# Designing a minibinder against FlgN

The target is the bacterial flagellar protein FlgN.

Target sequence: MWDRWIEVASLIENLIDVLGKEDIEYKSLLDIAKEKTDAIIRNDIDELQIIVGREQQIIEKLDALESAREEHVEDIANVLNVPLDEMKIDRLIRMMEKQPQFQQELIRVHDSLKATMNQLIMLNDNNRVLLQQSLDMLEFEINIAKSAKMAPVTANYGKDAYGVGQSVSEGTFDAKQ

Starting binder sequence: DEWRRELRKLIKEFEEAEKDYKKFAKRFERDDPRDDDDDDDDDERERRYEFIIALIDLATFIDDFIRLFYDLIFD

The two are predicted to dock like this:
């Protein structure tokens, strides 16, 4: 009995440790996402280069941490003789009712990680919208500049380009108009 | 595993686009003024376009990564 309890306690401590480390890294990624919003708005290419490098480093850490989390959950499921697909963190929390110290810590890190990742998803979605809006505006500017330079009357007459230029201008903004 | 390969690919594409775009941001202190040439403005717009596309591709990858791991952890 005490040998199995010692093994389970150690595995749960390892899981809590990994989840805590994931939470730290996702919080860093959330802070970076806030910085990214400002850098996108200012078109600060030097800052965006730094941000992308920081994002890469954190993602590589998170990939390794997730592999460790998955391994720890599998080990716990094996010791407890519970199918892996039924060994969710919520079930572990309920199973720790008589171990309030572990239960409280697992609840704390679970809830913190879930809130952090939800906020990060929302900020990333907002940053992608900002980037898409910048791309749409720039595409409009490129098309206007191309139409002004490719007018056949000014460069070389040889085809009916007026209809093409008009349709490009209108087609570019159909969703707006 | 395959995620790392895709991330490295996207980072390289971003770094190439950033390098190309920075040439027109005058970060190298060229004394020669670009004379407000219209061809230089068009090149800047196209390099910035590619730079933003690379940023969108990276942001999409990161969103996919986070949503996948969210489901693995909490689903």
């Amino acid at each position: 009995m005490w040998d199995r309890w010692i093994e389970v306690a150690s595995l749960i401590e390892n899981l809590i440790d990994v989840l805590g480390k994931e939470d730290i890294e996702y919080k860093s990624l959330l802070d970076i996402a806030k910085e990214k919003t400002d850098a996108i708005i200012r078109n600060d290419i030097d800052e965006l280069q730094i941000i992308v490098g920081r994002e890469q480093q954190i993602i590589e850490k998170l990939d390794a941490l997730e592999s460790a989390r998955e391994e720890h959950v599998e080990d716990i499921a094996n010791v407890l003789n519970v199918p892996l697909d039924e060994m969710k963190i919520d079930r572990l929390i309920r199973m720790m009712e008589k171990q309030p110290q572990f239960q409280q810590e697992l609840i704390r890190v679970h809830d913190s990680l879930k809130a952090t990742m939800n906020q990060l998803i929302m900020l990333n979605d907002n940053n992608r919208v900002l980037l898409q809006q910048s791309l749409d505006m720039l595409e409009f500017e490129i098309n206007i500049a191309k139409s002004a330079k490719m007018a056949p009357v000014t460069a070389n007459y040889g085809k009916d380009a007026y209809g093409v230029g008009q349709s490009v201008s209108e087609g570019t903004f159909d969703a707006k108009q | 595993d395959e995620w790392r390969r895709e991330l490295r690919k996207l980072i390289k594409e971003f770094e190439e686009a950033e390098k190309d775009y920075k040439k027109f941001a005058k970060r190298f202190e060229r004394d020669d003024p670009r004379d407000d040439d219209d061809d230089d403005d068009d090149d800047e717009r196209e390099r910035r376009y590619e730079f933003i596309i690379a940023l969108i591709d990276l942001a999409t990858f990161i969103d996919d990564f986070i949503r996948l791991f969210y489901d693995l952890i909490f689903d």

All structures here are computed, and so is every judgment of whether a mutation strengthens, weakens or preserves binding; nothing is measured.

1. The first variant combines F14D, Y49N and A59Y. In the starting binder, Phe14 rests against target Gln49 and Val52, Tyr49 covers target Leu135, Leu138, Glu139 and Ile142, and Ala59 meets target Arg128. The prediction is a regression from this parent sequence. Asp14 hydrogen-bonds to Gln49 but leaves Val52, Asn49 keeps only Leu138 and Ile142, and Tyr59 reaches target Lys36, Val52, Leu131 and the Leu48 backbone. Trading aromatic rings for small polar groups may uncover nonpolar surface, though the bulk of Tyr59 could also be responsible.

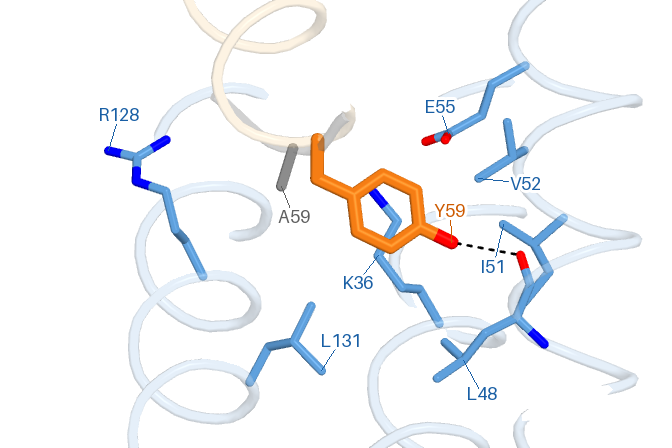
A59Y near target Lys36, Leu48, Val52, Arg128 and Leu131, with the old side chain gray, the new one orange and target residues blue. Here and below, any dashes link polar atoms that lie close in one sampled model; a bond that most other predictions lack is treated as absent in the text.

2. Next come E18Y and I56P. Binder Glu18 touches target Gln49 and sits near the like-charged Asp46, while Ile56 lies against target Leu131 and Leu135. The computed verdict is an impaired binder. Tyr18 keeps Gln49 and removes the charge conflict, but Pro56 holds only Leu135, and binder Ile52 also slips off Leu131. Proline cannot donate a backbone hydrogen bond, so distortion of the second helix is a plausible cause.

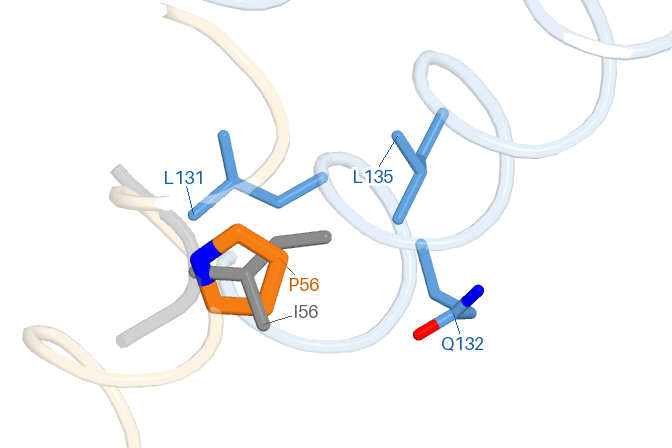
I56P beside target Leu131, Gln132 and Leu135.

3. Y70F and F74L alter the binder's C-terminal end, where Tyr70 contacts target Lys114, Met117 and Asn118, and Phe74 contacts target His110, Leu113 and Lys114. With both in place, the model appears to match the parent sequence. Each new side chain keeps the same partners, suggesting that nonpolar bulk matters more here than a hydroxyl at 70 or a ring at 74.

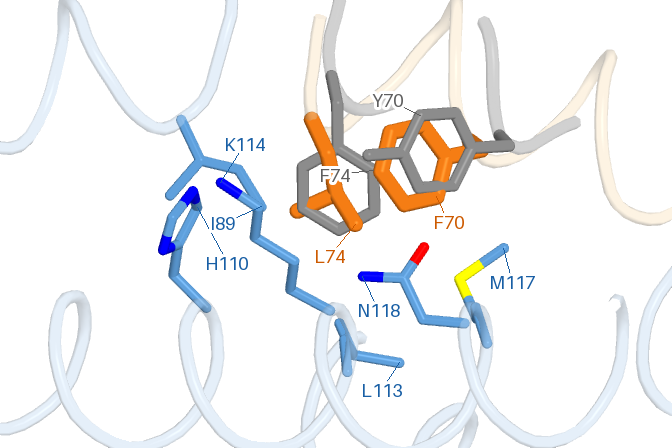
Y70F and F74L among target His110, Leu113, Lys114, Met117 and Asn118.

4. This variant carries L55F and I62N. Binder Leu55 touches target Leu131, and Ile62 sits against target Glu55 and Ile59. The verdict is reduced predicted binding. Phe55 extends to target Leu48 and Val52, while Asn62 keeps Ile59 and hydrogen-bonds to target Gln56. The new contacts evidently do not compensate: a buried amide gives up favorable contact with water, and the larger ring may crowd its neighbors.

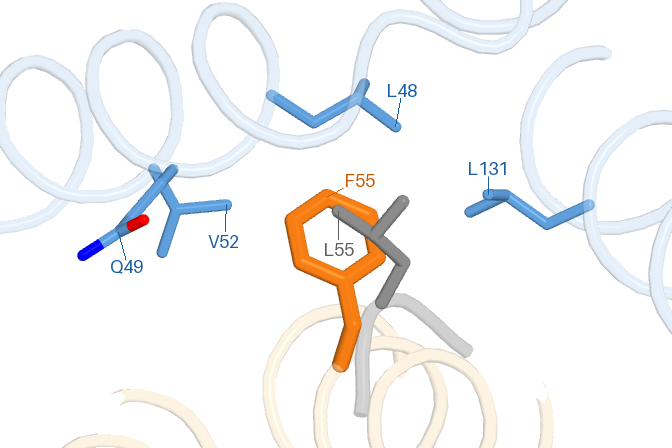
L55F among target Leu48, Gln49, Val52 and Leu131.

5. Of the binder residues changed by A25L, F61L and F69I, only Phe69 has steady target partners, Asp63 and Glu66. Modelled binding is neither tighter nor looser. Leu25 grazes target Ile45, Leu61 stays clear of the interface, and Ile69 exchanges Asp63 for target Met117. Position 69 seems not to require an aromatic ring.

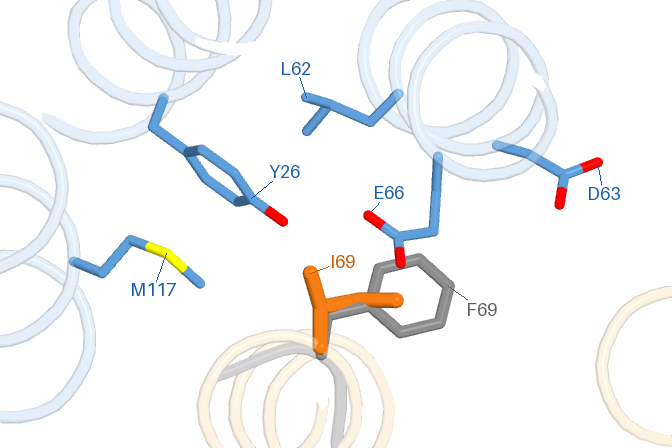
F69I near target Asp63, Glu66 and Met117.

6. T60S and I62L are conservative mutations. Binder Thr60 only brushes target Arg128, and Ile62 contacts target Glu55 and Ile59. The prediction is no change from the parent sequence. Ser60 remains marginal, while Leu62 keeps Ile59 and picks up target Asn124. Together with variant 4, this suggests that nonpolar character matters more than exact shape at 62.

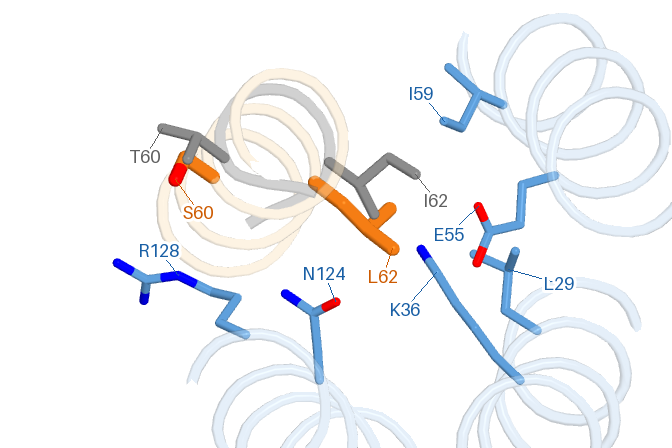
T60S and I62L near target Glu55, Ile59, Asn124 and Arg128.

7. Here the mutations are F14L, D42Q and Y49W. Binder Phe14 touches target Gln49 and Val52, Asp42 forms a salt bridge with target Lys149, and Tyr49 spans the patch from target Leu135 to Ile142. The result is a predicted equivalent of the parent. Leu14 keeps its partners, and Gln42 trades the salt bridge for a hydrogen bond to the Ile142 backbone. Trp49 covers the same patch, hydrogen-bonds to target Glu139 and reaches Phe173. Unlike those in variant 1, these replacements at 14 and 49 preserve nonpolar cover, which may explain the tolerance.

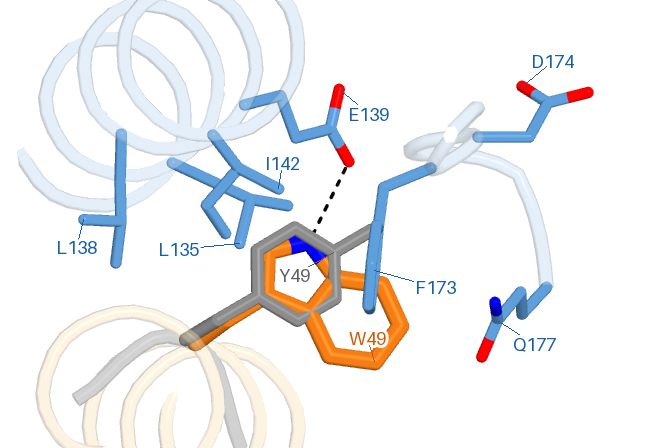
Y49W against target Leu135, Leu138, Glu139, Ile142 and Phe173.

8. Consider A25N, Y49F and F65A. Binder Ala25 has no steady partner, Tyr49 lies on the Leu135 to Ile142 patch, and Phe65 rests on target Ile59 and Leu62. With these mutations, the modelled binder appears to underperform the parent. Asn25 stays off the target and Phe49 keeps the tyrosine's partners, but Ala65 loses contact altogether. The gap left by that ring is the likeliest explanation, although it is not tested alone.

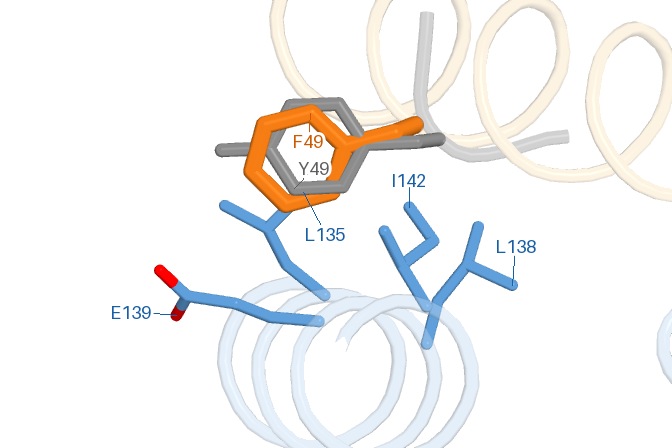
Y49F against target Leu135, Leu138, Glu139 and Ile142.

9. I52V and D75S each shorten a binder side chain. Ile52 contacts target Leu131, Ser134 and Leu135, while the terminal Asp75 only skims target Lys88. The computed verdict is unchanged binding. Val52 gives up Ser134 but retains both leucines, probably the more important partners, and Ser75 remains peripheral.

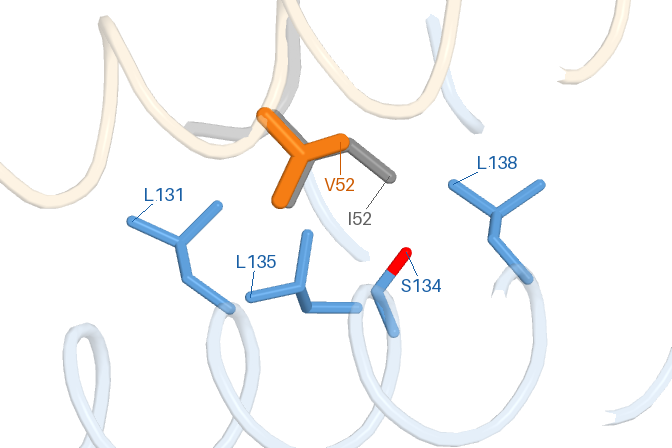
I52V beside target Leu131, Ser134, Leu135 and Leu138.

10. The next set is R45A, F69Y and D75E. Binder Arg45 lies along target Leu138, Glu141 and Ile142, Phe69 meets target Asp63 and Glu66, and Asp75 is at the fringe of target Lys88. The variant is predicted to be neither tighter nor looser. Ala45 keeps only Ile142, Tyr69 hydrogen-bonds to Asp63, and Glu75 stays marginal. Either the long arginine contributes little, or the other changes offset its loss.

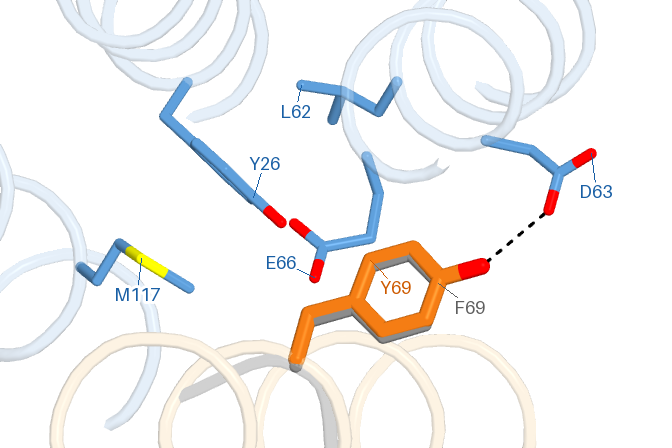
F69Y near target Leu62, Asp63 and Glu66.

11. D1S and R8Q remove charges near the binder's N-terminus, where neither Asp1 nor Arg8 has a steady target contact. The prediction is an improvement on the parent. Ser1 and Gln8 make no steady contact either, and elsewhere binder Lys22 loses target Ile45 and Tyr49 loses target Leu138. The contacts do not explain the gain. Both mutations are carried forward into a new parent sequence.

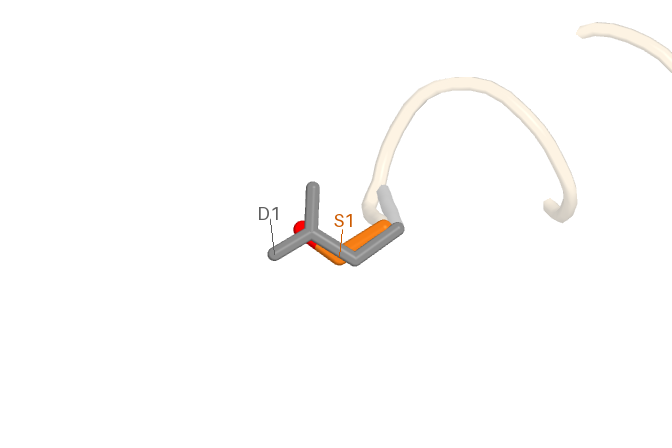
D1S, with no target residue close enough to be drawn.

12. T60S returns, now with D63Q. Binder Thr60 brushes target Arg128, while binder Asp63 forms a salt bridge with that arginine but also sits near the negative target Asp125. The computed verdict is an equivalent binder. Ser60 stays marginal, and Gln63 hydrogen-bonds to target Asn124, Asp125 and the Ile121 backbone. Losing an attraction and a repulsion together, while gaining neutral hydrogen bonds, may be an even trade.

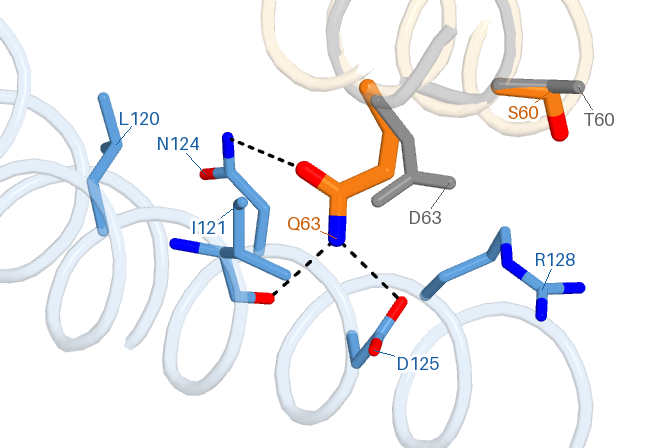
T60S and D63Q near target Ile121, Asn124, Asp125 and Arg128.

13. This variant pairs I11E with D63N. Binder Ile11 leans on target Gln56, and binder Asp63 lies by target Asp125 and Arg128. With both mutations, the model appears to bind less well than the parent. Asn63 hydrogen-bonds to Asn124 and the Ile121 backbone, much as the tolerated glutamine does. Glu11 hydrogen-bonds to Gln56 but brings a negative charge close to target Glu60, making it the stronger suspect.

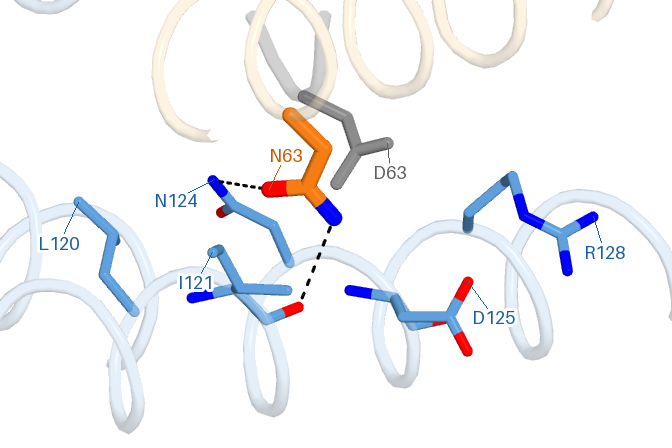
D63N near target Ile121, Asn124, Asp125 and Arg128.

14. Now take R4M, F65Y and R67P. Binder Arg4 forms a salt bridge with target Asp63, and Phe65 rests on target Ile59 and Leu62. Binder Arg67 touches target Ile121 and pairs with Asp125, close to the like-charged Arg128. The verdict is unchanged predicted binding. Met4 still touches Asp63, Tyr65 adds target Tyr26, and Pro67 keeps only Ile121. Neither salt bridge seems essential, and proline may be easier to accommodate at this later point in the helix than at 56.

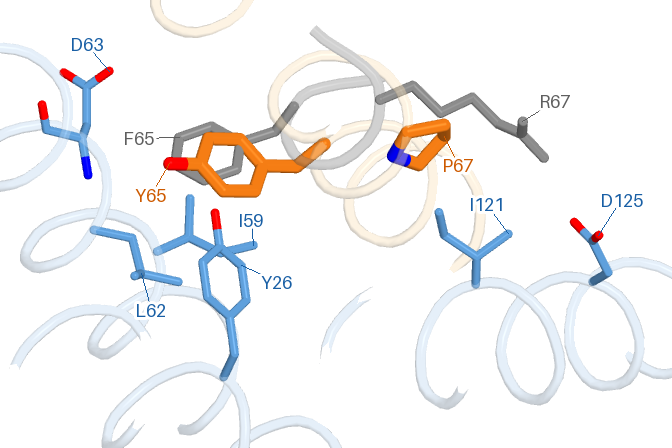
F65Y and R67P near target Tyr26, Ile59, Leu62, Ile121 and Asp125.

15. L7V, R48K and I52P affect both binder helices. Leu7 touches target Ile59, Arg48 touches target Asn43 and Leu138, and Ile52 sits on target Leu131, Ser134 and Leu135. The combination is predicted to make a looser binder. The whole binder shifts on the target: Val7 and Lys48 make only glancing contacts, Pro52 moves to Leu138, and binder Ile11 and Phe14 lose target Gln56 and Gln49, respectively. Since valine is tolerated at 52, proline's effect on the backbone is a plausible cause.

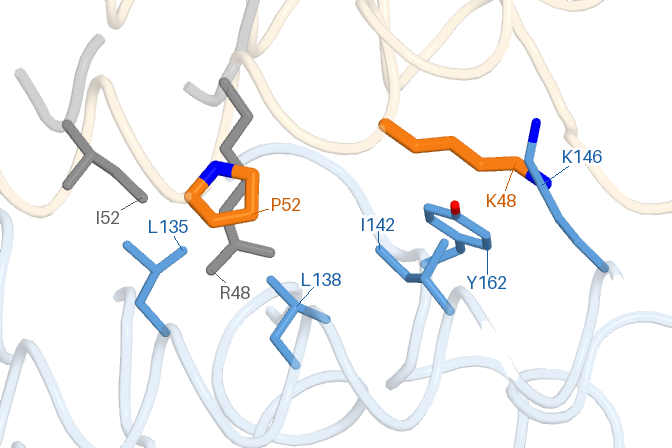
R48K and I52P near target Leu135, Leu138 and Ile142, with the old binder laid onto the new pose.

16. R4M, F14Y and A25G all fall in the binder's first helix. Arg4 pairs with target Asp63, Phe14 contacts target Gln49 and Val52, and Ala25 grazes target Ile45. The prediction is an improvement on the parent. Met4 lies across target Ile59, Glu60 and Asp63, Tyr14 adds a hydrogen bond to the Gln49 backbone, and Gly25 makes no steady contact. Binder Ser1 now hydrogen-bonds to target Asp63, Leu7 reaches Gln56, and Lys22 regains Ile45. The helix may be better seated, but no single mutation can take the credit, and R4M brings no gain in variant 14. All three enter the parent sequence.

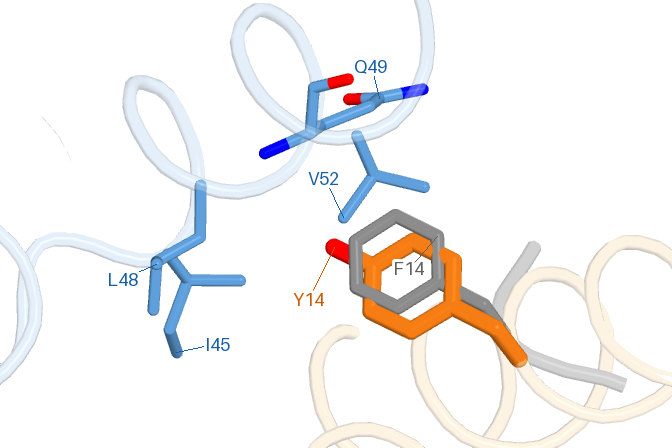
F14Y beside target Ile45, Leu48, Gln49 and Val52.

17. L7E, F51W and L58K replace nonpolar binder residues. Leu7 contacts target Gln56 and Ile59, Phe51 contacts target Ile45 and Leu48, and Leu58 contacts target Val52. The computed verdict is a severely impaired binder. Glu7 and Trp51 keep the same partners, but Lys58 only skims Val52, Glu55 and Gln56, while binder Met4 loses Ile59 and Tyr14 loses Gln49. Placing charges against nonpolar surface probably costs the most, though the larger tryptophan may contribute.

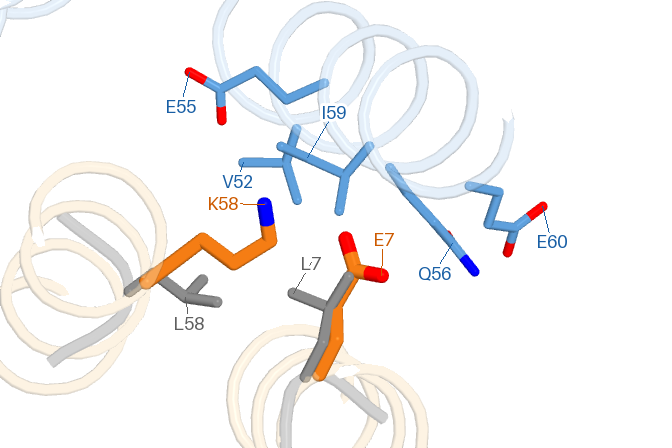
L7E and L58K near target Val52, Glu55, Gln56, Ile59 and Glu60.

18. Y14F and F69W exchange one aromatic residue for another. Binder Tyr14 touches target Gln49 and Val52 and hydrogen-bonds to the Gln49 backbone, while Phe69 meets target Asp63 and Glu66. With both in place, the model appears to match the parent. Phe14 keeps the packing without the hydrogen bond, and Trp69 touches target Glu66 and Glu70. Unless Trp69 compensates, the hydroxyl at 14 is not the main source of the gain in variant 16.

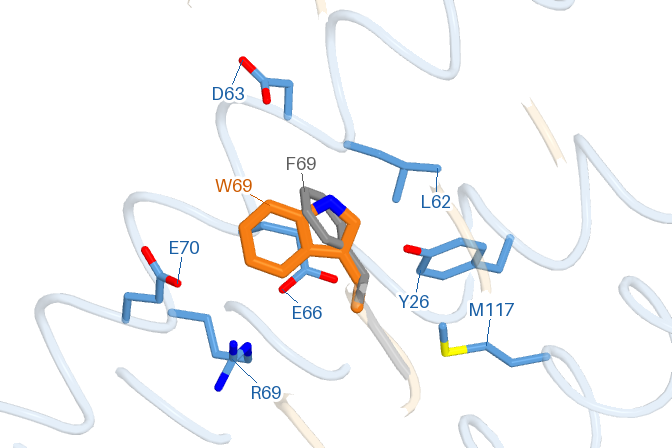
F69W near target Asp63, Glu66, Arg69 and Glu70.

The best design overall is variant 16, which carries D1S, R4M, R8Q, F14Y and A25G and is predicted to bind better than the starting sequence, with a confidently modelled interface.

Final binder sequence: SEWMRELQKLIKEYEEAEKDYKKFGKRFERDDPRDDDDDDDDDERERRYEFIIALIDLATFIDDFIRLFYDLIFD

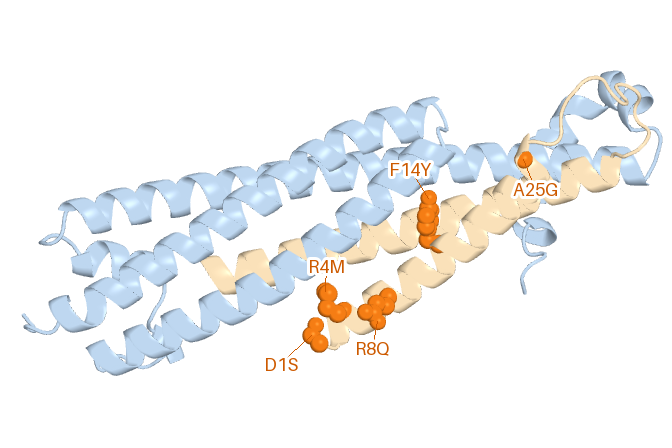
The final complex, with the target pale blue, the binder pale orange and the side chains that differ from the start shown as orange spheres.

Against FlgN, the predictions favor two helices with continuous nonpolar cover. On the first, they favor Met4, Leu7 and Ile11 along target Gln56 and Ile59, and an aromatic residue or leucine at 14 over target Val52. On the second, they favor an aromatic residue at 49 and aliphatic side chains at 52, 55 and 56 against target Leu131, Leu135, Leu138 and Ile142. Binder Phe51, Leu58, isoleucine or leucine at 62, and a ring at 65 cover the target surface from Ile45 to Leu62. Large nonpolar residues at 70 and 74 suit the patch around target Leu113 and Met117.

Binder positions 60, 69 and 75 look permissive, as do the salt bridges at 42, 63 and 67, and extra hydrogen bonds alone do not reliably improve predicted binding. The predictions disfavor charges at 7, 11, 14 and 58, asparagine at 49 or 62, alanine at 65, and proline at 52 or 56, and they give no support to bulky rings at 55 or 59. Each of these warnings is an inference from mutations made in combination.